How does a small protein grip a surface where exposed backbone, nonpolar side chains and charges of both signs lie side by side? It has to cover the greasy parts without leaving buried polar groups short of partners. That is the problem posed by this site on the ATPase subunit of an ABC transporter with duplicated ATPase domains, from Selenomonadaceae.

The target sequence, possibly a single domain of the protein: MGLLHVQDLAKSFGIRQLFENVSFSIDKGDKIGLIGANGAGKTTLLNCIMGTQEYDAGNVKLDTADRIGYVEQQAEFTEATLYDEMLTAFADILRLAEQKKNLENKIEQAANDEQLNDFMGEYTKIADEFERLGGYDYEKDIKKISFGLGFSEEDLKKSPQDFSGGQKTRICLAKALLREPDYLFLDEPTNHLDIEMIEWLEEYLRNYKGGILMISHDRFFLDKVTNSIIELINKKID

The starting binder, a 68-residue miniprotein: MVELKDKKGNTIFAQLLDEETVRVTEKDNSVGFYGPSIDVPISEIEKYFDEDVTETVKEAVEILDKMQ

Co-folded model of the target and the binder:
């Protein structure tokens, strides 16, 4: 089961019912647009699915190994440069790189054939995981995504604190894309993007391997990216 | 629902479903990833989480009990 499943979801705030009987699924590779009137509960629905908002009935099922990525508006950046901040998306890869190096040294210094075979087996596991996570491509990916979202090579050397609020939101989007969550939840992702960035993002999201659920008022953007639309009408989904 | 930070700085979201069950969602604040929500028997919290998260979930349950 490689999908996120929402079944009969319902939510009210006191006597005000936002939605009920909401059911749909997101497979990996699905690109779903969520539309509806302002105040219809779109953002609340995303939060219920993520587990950050209580819901009254129904269930949300997600594989225990899968992760949802959501772009936070209030991220705090702690690294000295933008490049280093982007690099935080790859902490697991960098840890594996260090483990690989340590095992290479142990293999060189193995005392006997049993120890050598044990170290080589462990190395193969680590090297396979490193490659699976994109260990040979992450620096290229940082530049690709940073440049696509309007940052220059010079910007990568600046402190993240030097950027505007809109640029900081783009940094958060870039980090979410770099981390490649199994399901990417986007709430108005085009708000701080110019037309060239929007066009870059359209192409990126069309080719995204994970599932996408997005809210957008930009119907042209939705038409370019999504392969299905769900609409929150009369407190239900169609 | 209550929202607490564990010692690692990750956020734990907890909701009582009934007298015996807590729903827990973990957010990794370093990457902004949300894990799946899991429904855990309150008597067995330590079987599902490490010591740090267990302590945080138990604190959340105590807070939630007082809100009733």
């Amino acid at each position: 089961m490689g999908l996120l499943h929402v079944q009969d979801l319902a939510k009210s705030f006191g006597i005000r019912q936002l939605f009920e009987n909401v059911s749909f699924s997101i497979d990996k590779g699905d690109k779903i647009g969520l539309i509806g009137a302002n105040g219809a509960g779109k953002t609340t629905l995303l939060n219920c699915i993520m587990g950050t908002q209580e819901y009254d009935a129904g269930n949300v099922k997600l594989d225990t190994a899968d992760r949802i990525g959501y772009v936070e508006q209030q991220a705090e950046f702690t690294e000295a440069t933008l490049y280093d901040e982007m690099l935080t998306a790859f902490a697991d890869i960098l840890r594996l790189a260090e483990q690989k190096k340590n095992l290479e040294n142990k293999i060189e210094q193995a005392a006997n054939d049993e120890q050598l075979n044990d170290f080589m087996g462990e190395y193969t596991k680590i090297a396979d995981e490193f490659e699976r996570l994109g260990g040979y491509d992450y620096e290229k990916d940082i530049k690709k995504i940073s440049f696509g979202l309007g940052f220059s090579e010079e910007d990568l050397k600046k402190s993240p604190q030097d950027f505007s609020g809109g640029q900081k939101t783009r940094i958060c989007l870039a980090k979410a894309l770099l981390r490649e969550p199994d399901y990417l939840f986007l709430d108005e992702p085009t708000n701080h993007l110019d037309i060239e960035m929007i066009e870059w993002l359209e192409e990126y999201l069309r080719n995204y391997k994970g599932g996408i659920l997005m809210i957008s008022h930009d119907r042209f953007f939705l038409d370019k990216v999504t392969n299905s639309i769900i609409e929150l009408i009369n407190k239900k989904i169609d | 629902m209550v929202e607490l930070k564990d010692k690692k700085g990750n956020t734990i979201f907890a909701q009582l479903l009934d007298e015996e069950t807590v729903r827990v969602t973990e957010k990794d604040n370093s990457v902004g990833f949300y894990g799946p929500s899991i429904d855990v028997p309150i008597s067995e919290i330590e079987k599902y989480f490490d010591e740090d998260v267990t302590e945080t979930v138990k604190e959340a349950v105590e807070i939630l009990d007082k809100m009733q």

Every structure here is computed, as is every verdict on whether binding rises, falls or holds; nothing is measured.

The site takes in a target loop from Gly51 to Tyr55, a strand from Arg67 to Gly69, and helix residues including Met50 and Arg179. The binder meets it with strands and loops. Each variant is built on the template, meaning the best design so far, and compared with it.

## Positions 1 and 34

Do M1I and Y34F strengthen predicted binding? No, it gets much weaker, and no reliable bound structure emerges. In the template, binder Met1 lies along target Thr52, Gln53 and Glu54. Binder Tyr34 contacts target Met50, Thr52, Ile68 and Tyr70, and hydrogen-bonds to Glu72. Phenylalanine keeps the ring but lacks the hydroxyl, so that bond may matter, although the branched isoleucine could also be responsible.

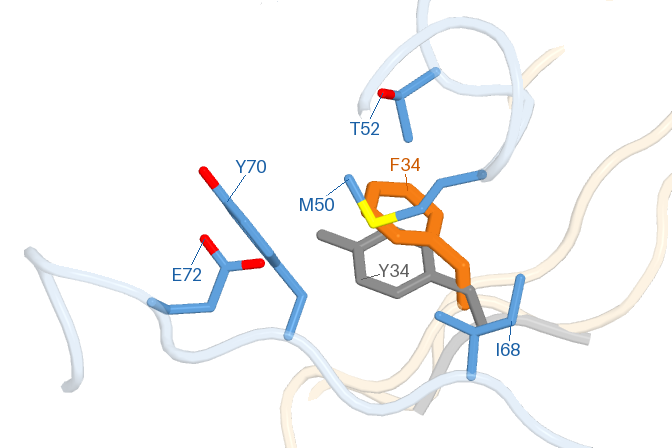
Y34F, laid onto the template's pose near target Met50, Ile68, Tyr70 and Glu72, with the old side chain gray, the new one orange and target residues blue. These views use one predicted model apiece and draw its polar contacts as dashes; the text counts only contacts that most of the models share.

## Positions 13, 15 and 33

How does the F13Y, Q15R, F33W variant stack up against the template? Behind it, in predicted binding. Binder Tyr13 still touches target Thr52, and binder Arg15 adds a salt bridge to target Glu54. Binder Trp33, however, keeps only target Arg67 and Pro181, losing phenylalanine's contact with Arg179. Perhaps the larger ring fits poorly; whatever the cause, a new salt bridge does not guarantee a net gain.

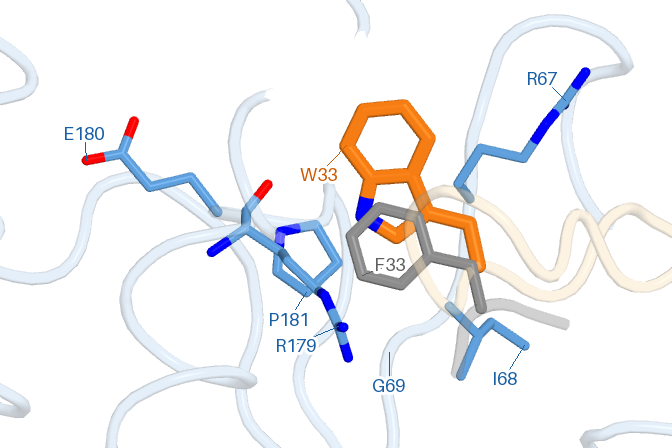
F33W beside target Arg67, Arg179 and Pro181.

## Positions 13, 27 and 30

What happens to predicted affinity when F13A, K27F and S30I are introduced? It falls sharply, and the binder's placement becomes uncertain. Alanine removes the binder ring that rests against target Thr52, while phenylalanine cannot reproduce the salt bridge from binder Lys27 to target Glu72. Either loss could be costly. Binder Ser30 only grazes target Arg179 in the template.

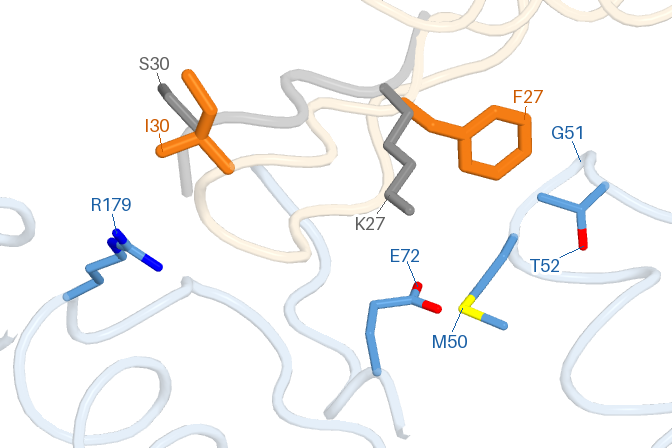
K27F and S30I, overlaid on the template's pose near target Glu72 and Arg179.

## Positions 13 and 59

Do F13W and E59K give the target a stronger partner? No, the prediction is a far weaker one, with no dependable docking. Binder Phe13 touches target Thr52, and tryptophan keeps that position aromatic. Binder Glu59 sits in a helix and makes no lasting target contact. The charge reversal might act indirectly, but the contacts do not explain this result.

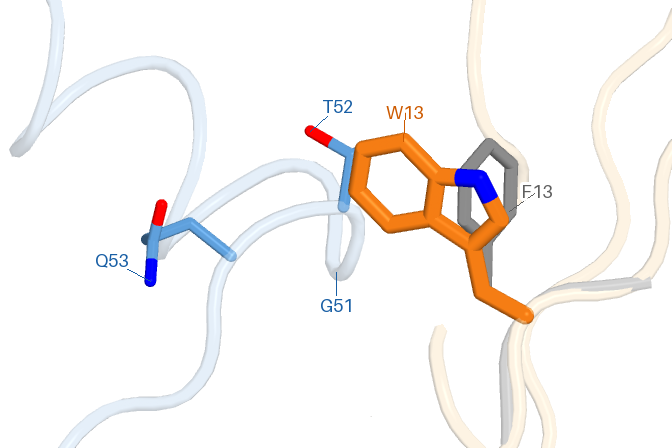
F13W, set on the template's pose beside target Gly51, Thr52 and Gln53.

## Positions 1 and 25

Does the M1Y, T25S variant gain or lose affinity? It is predicted to lose a great deal, and the model cannot settle on a complex. Tyrosine puts a rigid ring where flexible binder Met1 follows the target loop. Serine removes a methyl group from binder Thr25, which rests against target Gly51. Both plausibly spoil a close fit.

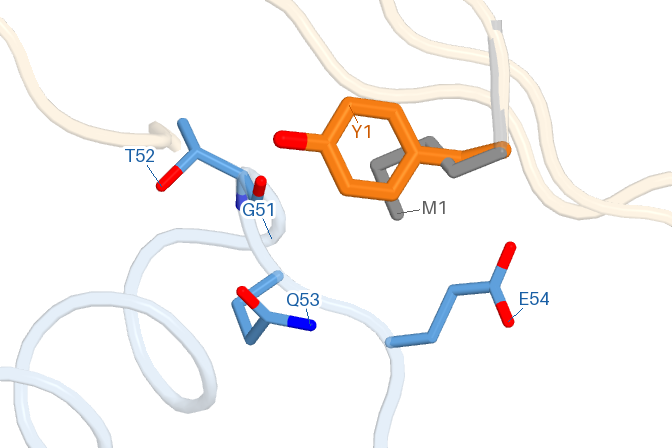
M1Y, superposed on the template's pose along target Gly51 to Glu54.

## Positions 15 and 34

Would Q15S and Y34Q help or hurt the modelled interaction? They hurt badly, leaving no credible binding geometry. Serine shortens the binder side chain that touches target Glu54. Glutamine at binder position 34 can still form hydrogen bonds, but has no ring to cover target Met50 and Ile68. Taken with the Y34F variant, this hints that both ring and hydroxyl matter, though neither replacement is tested alone.

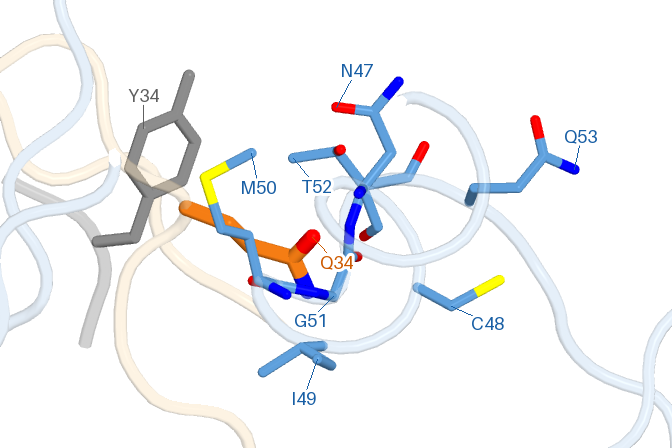
Y34Q, placed on the template's pose near target Met50, Gly51 and Thr52.

## Positions 13, 23 and 25

Do F13Y, R23F and T25F tighten the computed binding? No, it becomes far weaker, with no trustworthy pose. Binder Arg23 both leans on target Tyr55 and hydrogen-bonds to it, and a phenylalanine side chain cannot supply that bond. A ring at binder position 25 may also crowd target Gly51. Since F13Y appears earlier in a variant that still docks, suspicion falls mainly on the other two.

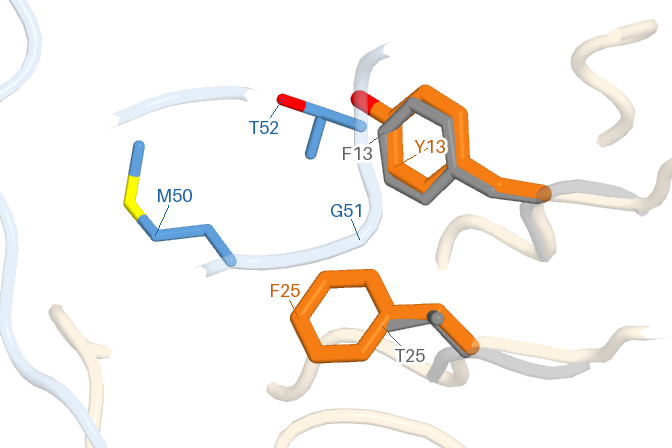
T25F and F13Y, laid over the template's pose beside target Met50, Gly51 and Thr52.

## Positions 31, 35 and 36

Where does the V31T, G35M, P36D variant stand against the template? Far behind in predicted binding, and without a well-defined complex. Binder Val31 hydrogen-bonds through its backbone to target Arg179, and binder Gly35 skims target Asp66 and Arg67. Binder Pro36 sits against target Leu62 and Thr64. Replacing glycine and proline together may reshape the loop, and aspartate brings charge to a largely nonpolar contact.

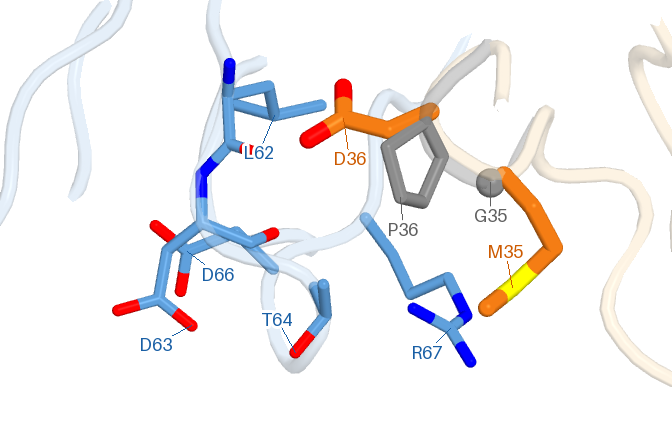
P36D and G35M, overlaid on the template's pose near target Leu62, Thr64, Asp66 and Arg67.

## Positions 15 and 38

What do Q15T and I38L do to predicted affinity? It rises, and this variant becomes the template. Binder Thr15 touches target Glu54, just as glutamine does, while neither isoleucine nor leucine at binder position 38 makes steady contact. The contacts therefore leave the gain unexplained. Threonine generally suits strands and might steady this one, but the credit belongs to the pair.

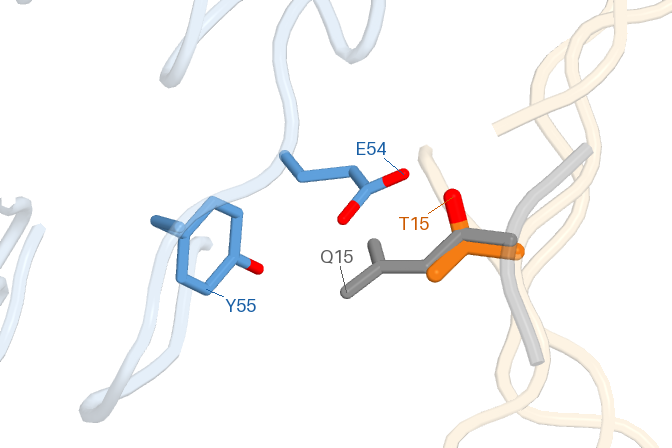
Q15T beside target Glu54 and Tyr55.

## Positions 1, 32 and 36

Is the binder a stronger partner with M1A, G32H and P36F? No, it is predicted to be much weaker, and its position is unresolved. Alanine gives up most of binder Met1's reach along the target loop. Binder Gly32 lies lightly against target Ile68, Gly69, Tyr70 and Arg179, where histidine may not fit. Phenylalanine removes the backbone constraint of binder Pro36.

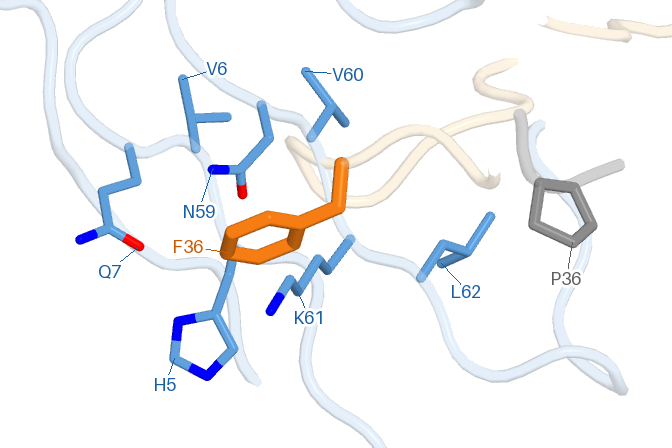
P36F, set on the template's pose near target Val60, Lys61 and Leu62.

## Positions 31 and 36

Is affinity gained or lost with V31Y and P36Y? Much of it is lost in the prediction, which finds no convincing complex. Tyrosine could in principle keep binder Val31's backbone bond to target Arg179, but only if the loop holds its shape. The compact binder Pro36, next to target Leu62 and Thr64, also gives way to a large ring. Extra bulk may disturb either loop.

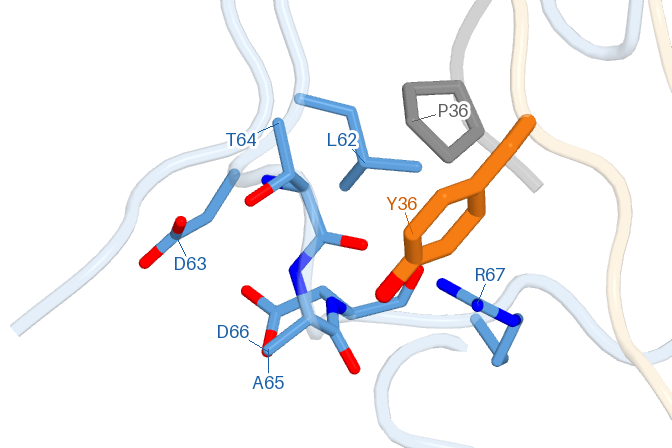
P36Y, superposed on the template's pose near target Leu62, Thr64 and Asp66.

## Positions 1 and 23

Would M1R and R23A help or hurt predicted binding? They hurt greatly, and no clear docking survives. An arginine at binder position 1 might seem a good match for target Glu54, but methionine's bond to that residue is a backbone one and needs no charge. Meanwhile, alanine strips away the binder Arg23 side chain that holds target Tyr55, a plausible source of the loss.

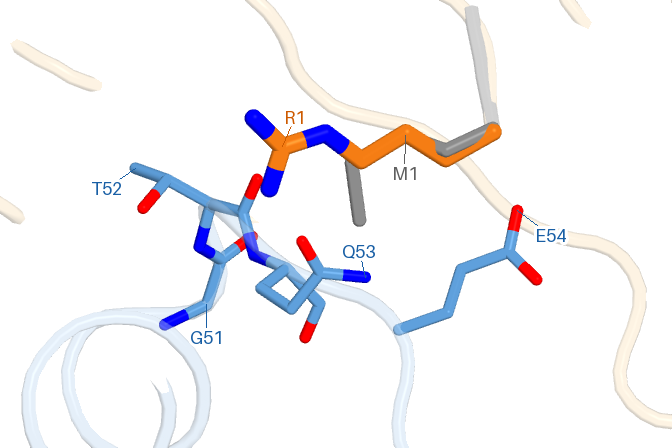
M1R, placed on the template's pose beside target Thr52, Gln53 and Glu54.

## Positions 25, 32 and 33

Do T25S, G32A and F33S strengthen the modelled binding? No, it weakens greatly, and the bound arrangement is uncertain. Serine cannot cover target Arg67, Arg179 and Pro181 as binder Phe33 does. Alanine adds a methyl group where binder Gly32 approaches the target strand, and binder Thr25 loses one beside target Gly51. Even small side chains may upset a close fit.

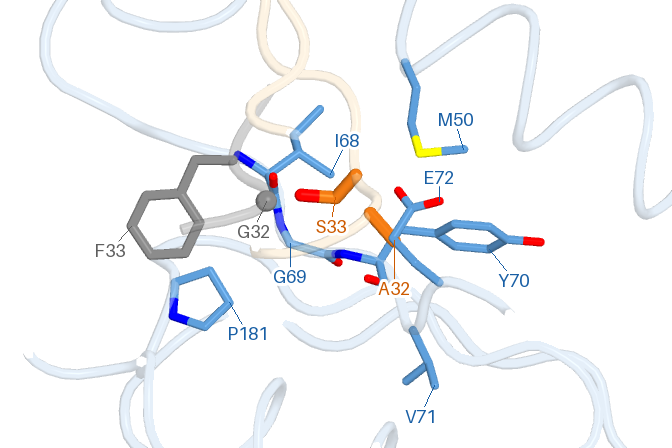
F33S and G32A, laid onto the template's pose near target Ile68, Gly69, Tyr70 and Pro181.

## Positions 13, 30 and 33

How does the F13W, S30A, F33L variant compare with the template? It comes out ahead in predicted binding and becomes the new template. Binder Trp13 keeps the contact with target Thr52, and binder Leu33 reaches target Arg67, Arg179 and Pro181, so that patch evidently needs no aromatic ring. Binder Ala30 brushes target Thr88 and Ala91, where serine brushes Thr88 and Arg179.

Elsewhere, binder Thr25 gains a hydrogen bond to the backbone of target Gly51, and binder Tyr34 regains close contact with target Ile68. The whole interface may be seating better, though no single replacement can claim that. Tryptophan is clearly acceptable here, which points to E59K, or to the combination, in the earlier F13W variant.

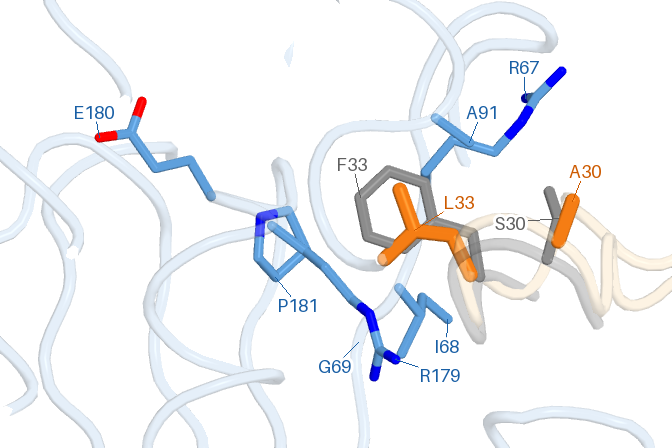
F33L and S30A near target Arg67, Ala91, Arg179 and Pro181.

## Positions 23 and 31

What becomes of predicted affinity with R23M and V31N? It drops steeply, and the binder cannot be placed reliably. Methionine retains much of binder Arg23's length but cannot donate a side-chain hydrogen bond to target Tyr55. Asparagine has different backbone preferences from binder Val31 and might shift the loop that meets target Arg179.

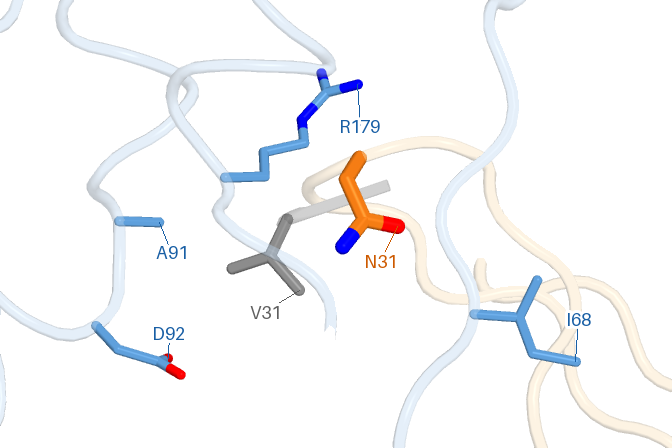
V31N, overlaid on the template's pose near target Ala91, Asp92 and Arg179.

## Positions 32 and 37

Do G32V and S37Y offer the target a stronger partner? No, a much weaker one is expected, with no settled binding mode. Binder Gly32 only just reaches target Arg179, and binder Ser37 lightly meets target Met50 and Gly51. Faint contact need not mean spare room: both replacements add bulk that may hold the surfaces apart.

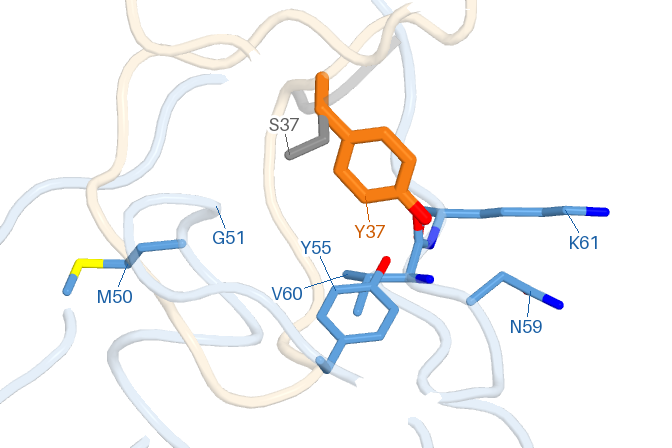
S37Y, set on the template's pose near target Met50, Gly51 and Tyr55.

## Positions 32 and 33

Does the G32Y, L33M variant gain affinity or lose it? It loses heavily in the prediction, and the complex is poorly defined. Methionine is a modest change from binder Leu33, which covers target Arg67, Arg179 and Pro181. Tyrosine for binder Gly32 is drastic and seems the likelier cause, since every variant that replaces this glycine fares badly, though always alongside other changes.

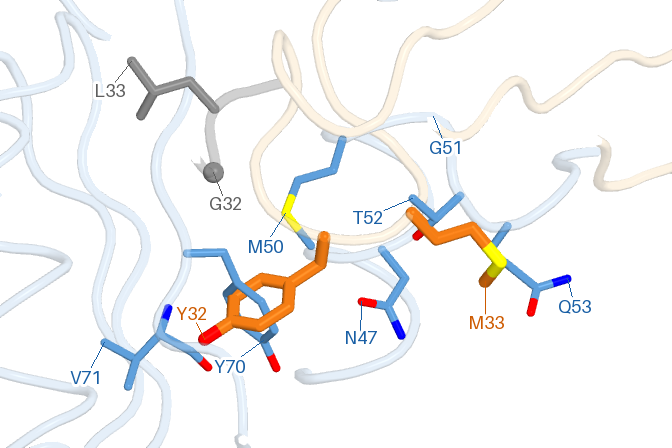
L33M and G32Y, laid over the template's pose with target Met50, Thr52 and Tyr70 drawn.

## What the target wants

The best design carries F13W, Q15T, S30A, F33L and I38L. It is predicted to bind far better than the starting binder, through a confidently modelled interface.

Its sequence: MVELKDKKGNTIWATLLDEETVRVTEKDNAVGLYGPSLDVPISEIEKYFDEDVTETVKEAVEILDKMQ

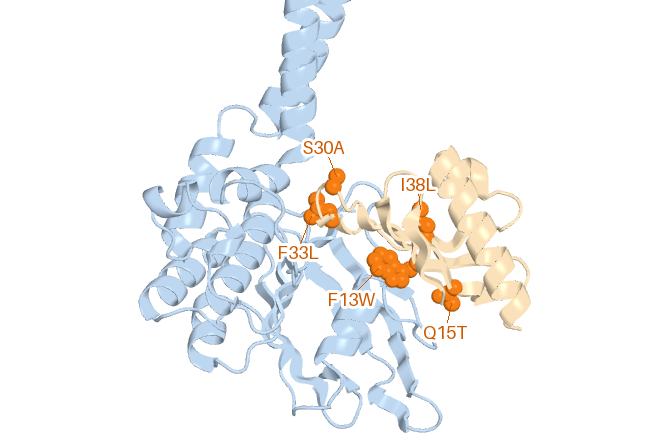
The whole final complex, with the target pale blue, the binder pale orange and side chains that differ from the start as orange spheres.

So what should a binder offer? Since replacements always come in groups, the preference at any one position is an inference.

Along the target loop, the predictions favor binder Met1 stretched across Thr52 to Glu54, an aromatic residue at binder position 13 over Thr52, and a compact threonine at 15 beside Glu54. They favor keeping binder Thr25 against target Gly51 and binder Arg23 against target Tyr55, each providing both surface contact and a hydrogen bond.

At the target strand, they favor binder Tyr34, which pairs backbone to backbone with Ile68, covers Met50 and joins binder Lys27 in engaging target Glu72. Binder position 33 suits a nonpolar side chain, leucine in the best design, against target Arg67, Arg179 and Pro181. Around it, they favor a small binder residue at 30, Val31 with its backbone bond to target Arg179, Gly32, and Pro36 against target Leu62 and Thr64.

The predictions argue against removing the polar partners of target Tyr55 and Glu72, crowding binder positions 25, 32, 36 and 37, and adding charge merely because an opposite charge is near. They favor modest adjustments around an intact network of hydrogen bonds.